The target was an HTH La-type RNA-binding domain-containing protein from Emiliania huxleyi, possibly just one domain of it: MAEAASDSSLAPPAELVSQLGFYFSDSNLRRDRFLIRLTGADGTGAVPIETLATFNRVAAHTQDVGVIVAALRQAPGLVVSDDEQSVRRVSPLP

The starting binder was a nanobody: QVQLQESGGGLVQAGGSLRLSCAASGRTRSIVIWGWFRQAPGKEREFVATVLVSVGIIVYADFVKGRFTLSRDNAKNMVYLQMNSLKPEDTAVYYCGAVVRIKEGGRRYIQFYWGQGTQVTVSS

Co-folded model of the target and the binder:
């Protein structure tokens, strides 16, 4: 009963939320040459969500882009675009 | 719904060059990422160079270090990988790969499509 009540089709796994937040974190993003190519040096450029869906640690959780969008909306300091195609940091890298 | 065919692999001495070609057919307008991956024996397939079609950006793996160049011929639905200054460490099967947008049942998915691979062997 309790486990079934928590199993929503749009409830993202907590580990996915954490993983997505980590990619854009101050420490990781500045060292991630692939993501920096997309975000630019200050870290605020938009990253296509379908690109994030190809990352091994994201694909291990889901192939459903809607679940990834839901996870990105829960990650602090990120904003998903209105058309749900991209995500960016709110703040520049320090 | 997408078919990929590689060509251009072979045996080359270290320091040499090869040009790989990939032809795409089928629902090519749904491709969102397109490019090259490689797999050496006993290792996982790894990214080499791709174009992110939605933003028009070409991205290379760190090990490329300016030695490889990805280019496209949109009229022919072709993508190429010019590989220069080849090293024995570049020995692998090279795969053309595409990520395709799929819409099914109101849901949005991505799916990978792969060619059959072309062997690149770099001798010392």
């Amino acid at each position: 009963m309790a486990e079934a009540a928590s199993d929503s089709s749009l409830a993202p796994p907590a580990e996915l939320v954490s993983q997505l937040g980590f990619y854009f974190s101050d420490s990781n993003l500045r060292r991630d040459r692939f993501l920096i190519r997309l975000t630019g040096a200050d870290g605020t450029g938009a990253v296509p969500i379908e690109t994030l869906a190809t990352f091994n640690r994201v694909a291990a959780h889901t192939q459903d882009v809607g679940v990834i969008v839901a996870a990105l909306r829960q990650a602090p300091g990120l904003v998903v675009s209105d058309d749900e195609q991209s995500v960016r940091r709110v703040s520049p890298l320090p | 719904q997408v078919q990929l065919q590689e060509s251009g692999g072979g045996l080359v001495q270290a320091g040499g060059s090869l040009r790989l070609s990939c032809a795409a057919s089928g629902r090519t307008r749904s491709i969102v990422i397109w490019g090259w991956f490689r797999q050496a024996p006993g290792k996982e397939r790894e990214f080499v160079a791709t174009v992110l079609v939605s933003v028009g950006i070409i991205v290379y793996a760190d090990f490329v270090k300016g030695r490889f160049t990805l280019s496209r011929d949109n009229a022919k639905n072709m993508v190429y990988l010019q590989m220069n200054s080849l090293k024995p460490e570049d020995t692998a099967v090279y795969y053309c790969g595409a990520v395709v947008r799929i819409k099914e049942g109101g849901r949005r998915y991505i799916q990978f499509y792969w060619g059959q691979g072309t062997q690149v062997t770099v001798s010392s």

Residues are numbered sequentially along each chain, not by an antibody scheme. All structures and outcomes here are model predictions, untested by experiment.

The site was largely helical, with adjoining loops. The binder's CDR2 laid hydrophobic side chains against target F34, R37, L38 and P48, while CDR1 met target T51. CDR3 covered target A53 and T54, formed salt bridges with E50 and D64, and reached Q63, V65, E84 and Q85. Each trial was made from, and compared with, the best design so far, called the parent sequence.

In the first trial, R108L/Y109F within the binder's CDR3 was predicted to disfavor binding. R108 had formed a salt bridge with target E50 and hydrogen bonds to Q85 and the E84 backbone. Leucine kept only the packing and backbone hydrogen bond with target V65. Binder F109 lost target Q63, and binder I110 lost E50. The missing polar network was a likely cost, though the two mutations were not separated.

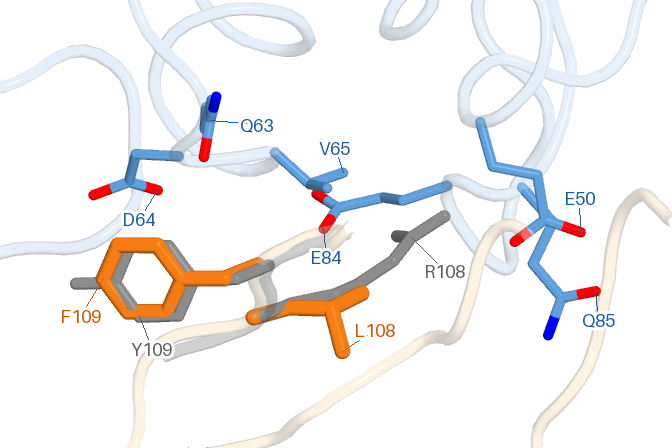
R108L/Y109F near target E50, Q63, D64, V65, E84 and Q85, with old side chains gray, new ones orange and target residues blue. Dashes in these pictures mark polar contacts in a single prediction; some don't hold up in repeat predictions, and the text doesn't count them.

The binder was next modified through I57N/R101Y, and its predicted affinity fell sharply. I57 had rested against target R37 and L38, and R101 had paired with target E50. The variant could not be placed reliably, so its contacts were unknown, but giving up both a hydrophobic side chain and a complementary charge was a plausible cause.

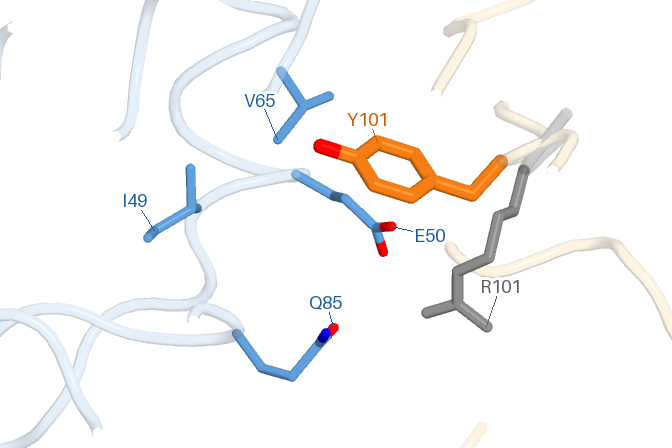
R101Y, overlaid on the parent pose, near target I49, E50, V65 and Q85.

The model estimated that L52Y/R108Y greatly diminished binding. Binder L52 had touched target L38, and R108 had linked target E50, E84 and Q85. No dependable complex emerged. Tyrosine may have been too bulky at 52, and it could not supply a positive charge at 108.

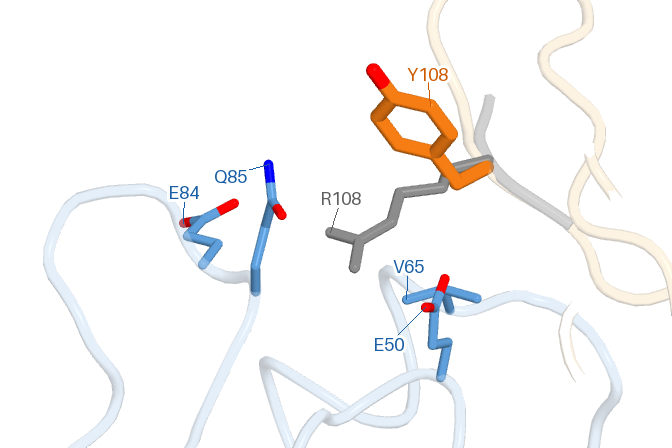
R108Y with target E50, V65, E84 and Q85.

V99Q/F112S within CDR3 strongly disfavored binding in the prediction. Both original residues had leaned on target T54, whose methyl group offers a small nonpolar surface. Their polar replacements presumably covered it poorly, although the model settled on no binding arrangement that could show this.

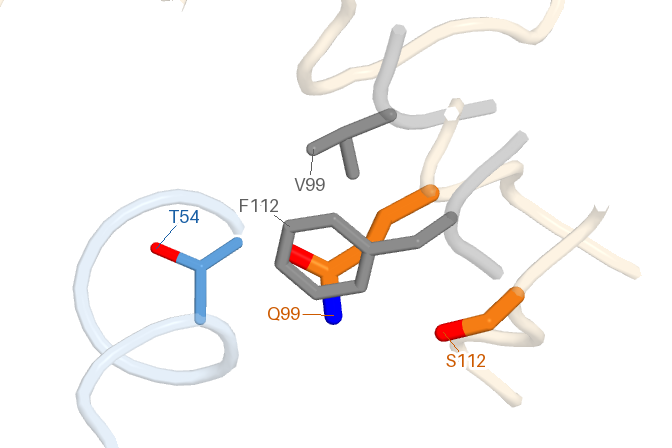
V99Q/F112S beside target T54.

With I58F/R108M, the binder's computed affinity fell. I58 had only grazed target R37, whereas F58 hydrogen-bonded to it through the binder backbone, an interaction that needs no aromatic ring. M108, like leucine earlier, held on to target V65 but lost E50, E84 and Q85. This suggested that a long nonpolar chain could replace arginine's stem but not its charged tip.

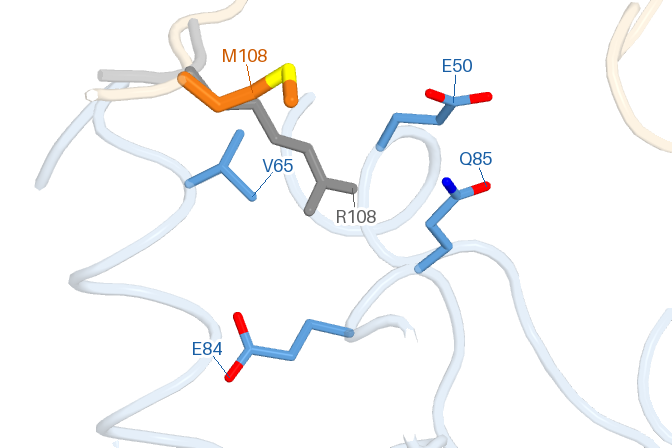
R108M with target E50, V65, E84 and Q85.

By the model's estimate, V99S/F112N diminished binding. S99 still lay against target T54, but N112 merely brushed T54, N56 and A59. New contacts from binder I33 to target T54 and from binder L52 to target F34 did not compensate. The loss of the aromatic ring over T54 offered a reasonable explanation.

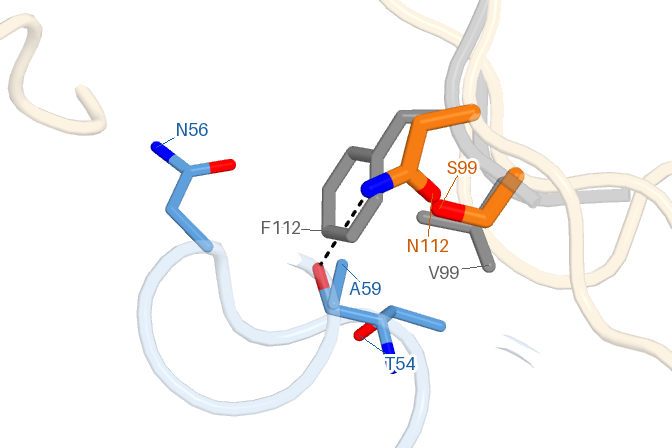
V99S/F112N near target T54, N56 and A59, with the parent binder overlaid on the new pose.

S54A/R108N, spanning CDR2 and CDR3, was predicted to disfavor binding strongly. Binder S54 had scarcely reached target P48, so suspicion fell mainly on the well-connected R108. Asparagine can form hydrogen bonds, but it is neutral and much shorter than arginine. The variant's position was too uncertain to check this reading.

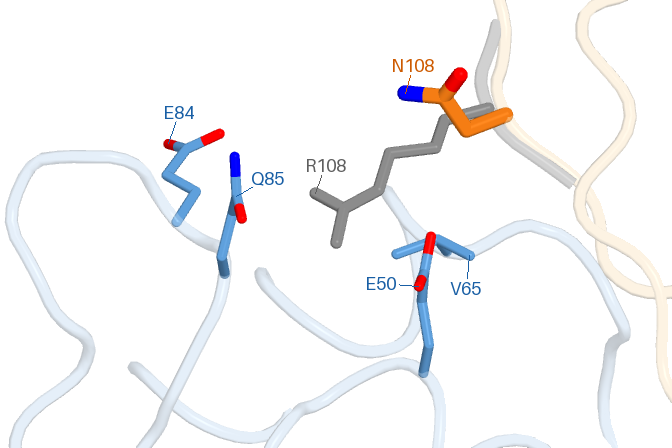
R108N with target E50, V65, E84 and Q85.

The binder was then modified through V53I/V55I, and its predicted affinity rose. Position 53 made no consistent target contact before or after, and position 55 stayed against target P48. Isoleucine's extra carbon may have fitted the proline ring more closely or helped shape CDR2, but the unchanged contacts did not explain the gain. Both mutations entered the parent sequence.

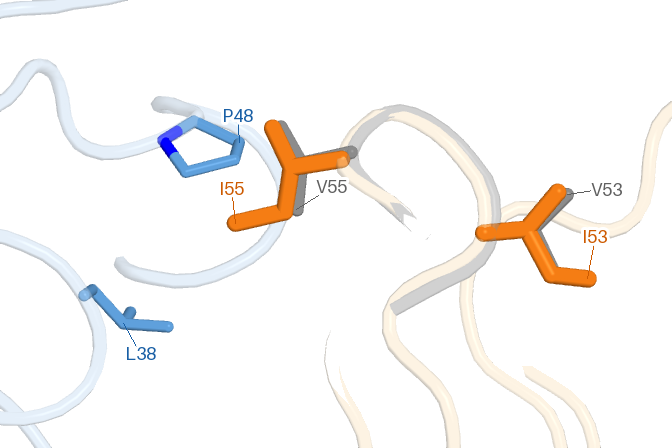
V53I/V55I with target L38 and P48.

The model estimated that L52V/F112Y boosted binding. The shorter V52 met target P48, where leucine had met L38. Y112 kept an aromatic ring against target T54, and binder I110 regained a contact with T54 seen in the starting design. Both mutations preserved nonpolar packing surfaces and may have refined the fit. Neither could be credited alone, and both were carried forward.

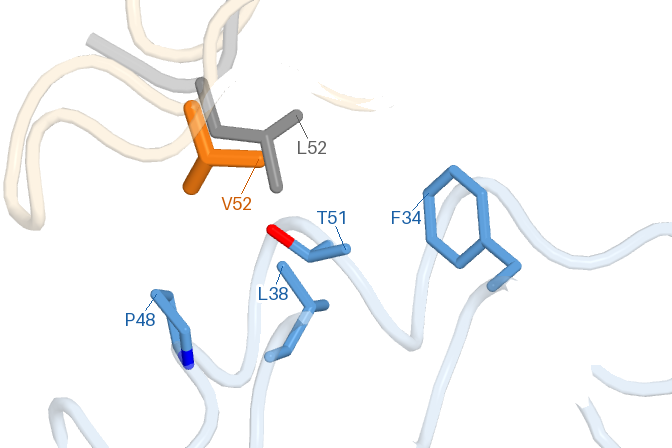
L52V among target F34, L38, P48 and T51.

R101K/I110V within CDR3 strongly disfavored modelled binding. R101 had formed a salt bridge with target E50, and I110 had nestled against E50, A53 and T54 on the target helix. Although both mutations were conservative, no trustworthy pose was found. Each shortened a side chain, so reach and shape may have mattered beyond charge or hydrophobicity.

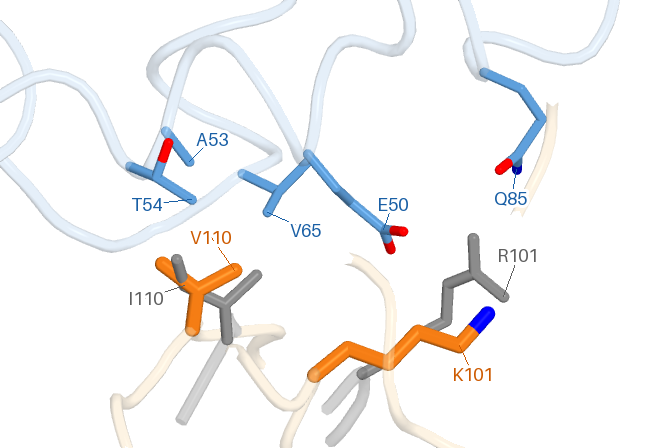
R101K/I110V with target E50, A53, T54, V65 and Q85.

After R108K/Y112F, the binder's expected affinity fell steeply, and its placement became uncertain. Y112F only restored the phenylalanine that had covered target T54 in earlier parent sequences, making R108K the likelier cause. Lysine retains the charge but lacks the flat guanidinium group, which probably let arginine engage target E50 and the E84 backbone together.

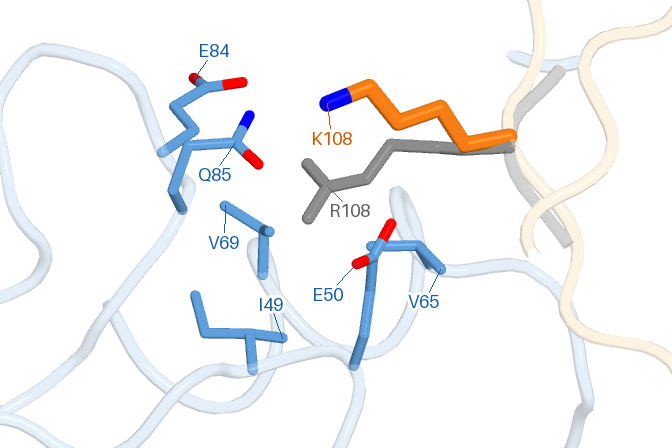
R108K among target I49, E50, V65, V69, E84 and Q85.

According to the model, I33T/I110T greatly diminished binding. Binder I33 had contacted target T51, next to the helical surface occupied by binder I110. Threonine is branched like isoleucine but smaller and more polar, so it probably suited one or both spots poorly. There was no reliable structure from which to read new contacts.

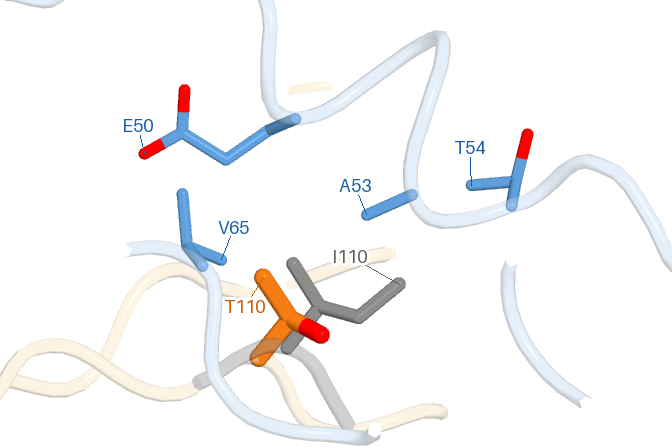
I110T, overlaid on the parent pose, with target E50, A53, T54 and V65.

I33L/R101Y, in CDR1 and CDR3, was predicted to disfavor binding strongly. Position 33 shifted from target T51 to T54, and Y101 met target V65 instead of pairing with E50. Binder R108 also left E50 and traded its hydrogen bond to the target E84 backbone for a salt bridge with that residue, while binder V52 lost target P48. New contacts from binder D62 to target R33 and binder I110 to target Q63 did not make up for this. Leaving E50 without its arginine partners may have been especially costly.

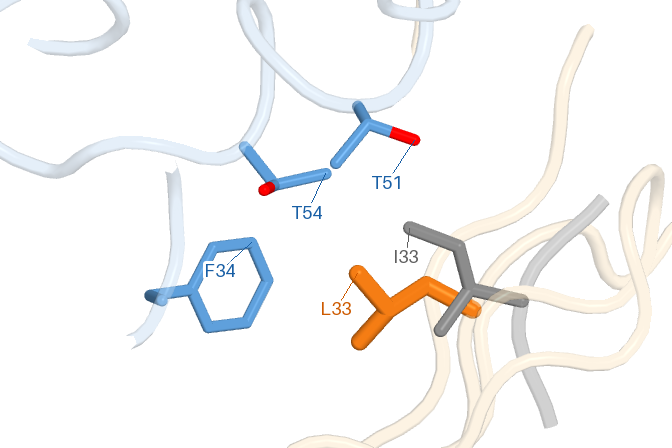
I33L with target F34, T51 and T54.

The binder was modified through S54T/I110T, and its computed affinity dropped a long way. Binder S54 had only skimmed target P48, whereas I110 had sat against target E50, A53 and T54. As in the previous trial containing I110T, the model could not position the binder with confidence. That repetition pointed toward a need for isoleucine's nonpolar bulk, without isolating it.

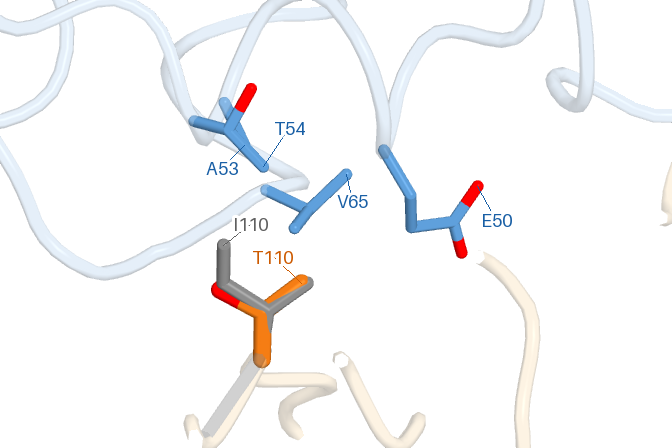
I110T, superimposed on the parent pose, beside target E50, A53, T54 and V65.

The model estimated that I33M/I58T boosted binding. M33 preserved the contact with target T51, and T58 kept the backbone hydrogen bond to target R37 that I58 was making by this stage. Binder T50 newly met target F34. Flexible methionine may have let the surfaces settle together, or threonine may have better suited a position that bound through its backbone. Both mutations joined the parent sequence.

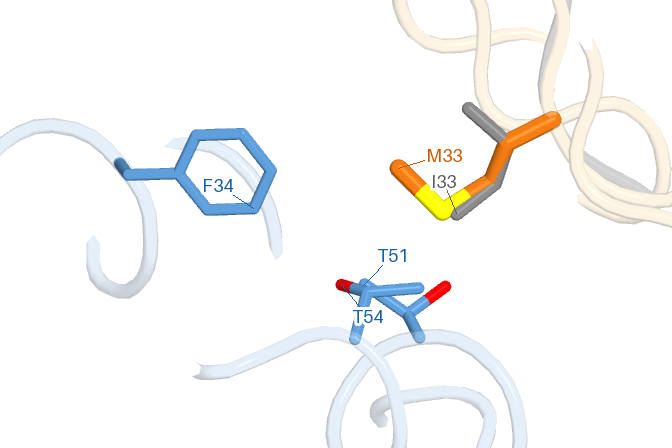
I33M with target F34, T51 and T54.

V52S/I55V within CDR2 strongly disfavored predicted binding. S52 lost target P48 and hardly reached T51. V55 still met target P48 but not L38, which I55 also touched in this parent sequence. Binder F47 and T50 both left target F34, binder M33 slid from target T51 to T54, and binder I110 picked up target Q63. Shrinking these side chains appeared to loosen the surrounding hydrophobic patch.

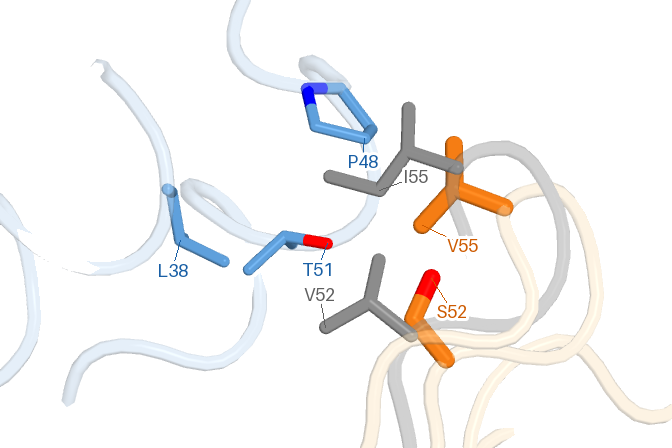
V52S/I55V with target L38, P48 and T51.

With M33I/I55M, the binder's modelled affinity fell sharply. The local contacts did little to explain it, since I33 touched target T51 and T54, and M55 retained target L38 and P48. Elsewhere, binder Y112 gained a hydrogen bond to the target T54 backbone, but binder T50, V52 and I110 lost target F34, P48 and T54, respectively. The altered side-chain shapes may have disturbed their neighbors' fit.

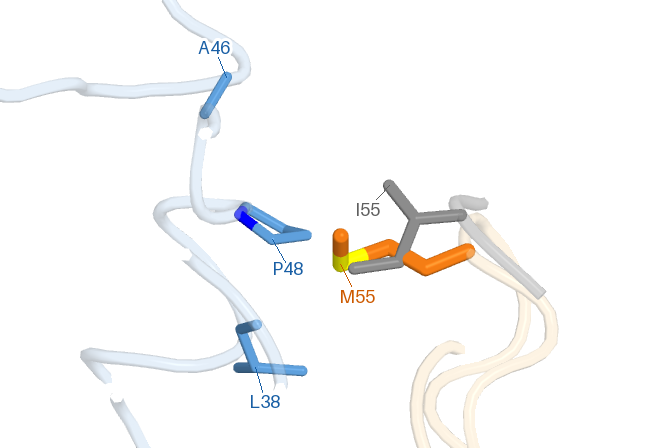
I55M with target L38, A46 and P48.

In the model's estimate, S54K/I57N greatly diminished binding. K54 remained peripheral, glancing off target Q85 instead of P48. N57 hydrogen-bonded to the target R37 backbone but gave up isoleucine's packing against R37 and L38. Binder V52 gained target L38, while binder I55 lost target P48 and binder R108 lost its bond to target Q85. Both trials containing I57N fared badly, suggesting that this position needed a nonpolar side chain.

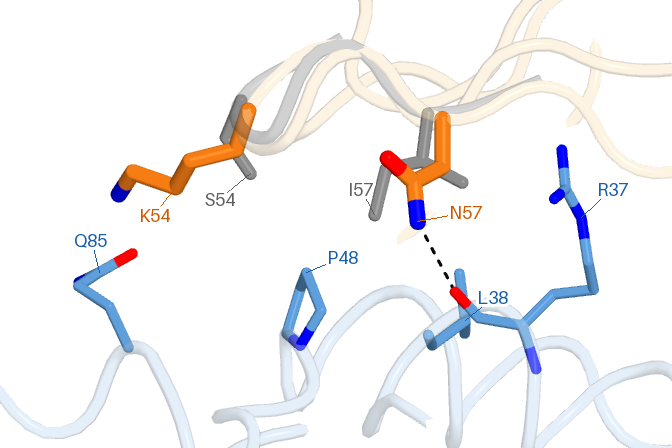
S54K/I57N with target R37, L38, P48 and Q85.

The best design overall carried I33M/L52V/V53I/V55I/I58T/F112Y. It had a confidently modelled interface and was predicted to bind far better than the starting nanobody.

Its sequence was: QVQLQESGGGLVQAGGSLRLSCAASGRTRSIVMWGWFRQAPGKEREFVATVVISIGITVYADFVKGRFTLSRDNAKNMVYLQMNSLKPEDTAVYYCGAVVRIKEGGRRYIQYYWGQGTQVTVSS

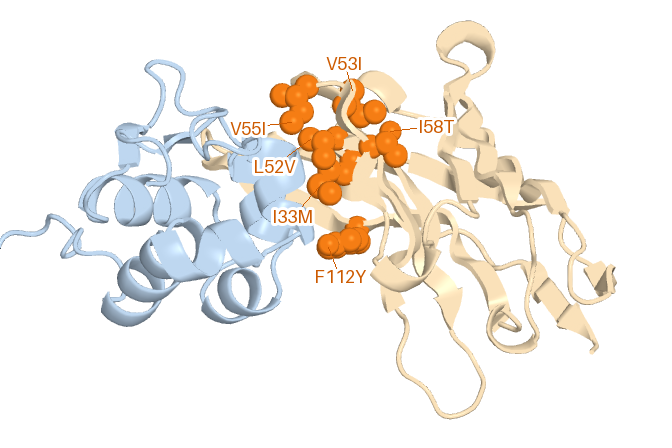
The whole final complex, with the target pale blue, the binder pale orange and side chains that differ from the start as orange spheres.

The predictions favored a binder that met the target's acidic residues with arginines and its nonpolar surfaces with closely fitted side chains. In CDR3, that meant R101 and R108 at target E50, with R108 also reaching V65, E84 and Q85. Binder R107 paired with target D64, though it was never varied, and binder Y109 lay against target Q63 and D64. Around target T54, the favored binder residues were V99, I110 and an aromatic ring at 112.

Across target F34, R37, L38 and P48, the predictions favored the binder's branched hydrophobic residues V52, I55 and I57. These were accompanied by binder F47, T50 and V59, a backbone hydrogen bond from T58, and a salt bridge from D62 to target R33. Binder M33 covered target T51. Because mutations always came in pairs, these preferences remain inferences for any single position. The changes to avoid, by these predictions, were replacing R101 or R108, even with lysine, shortening I110, and putting small or polar aliphatic side chains in place of the packing residues at 57, 99 and 112, or serine at 52. The predicted gains came from modest changes of shape that left the charged network and the hydrophobic packing in place.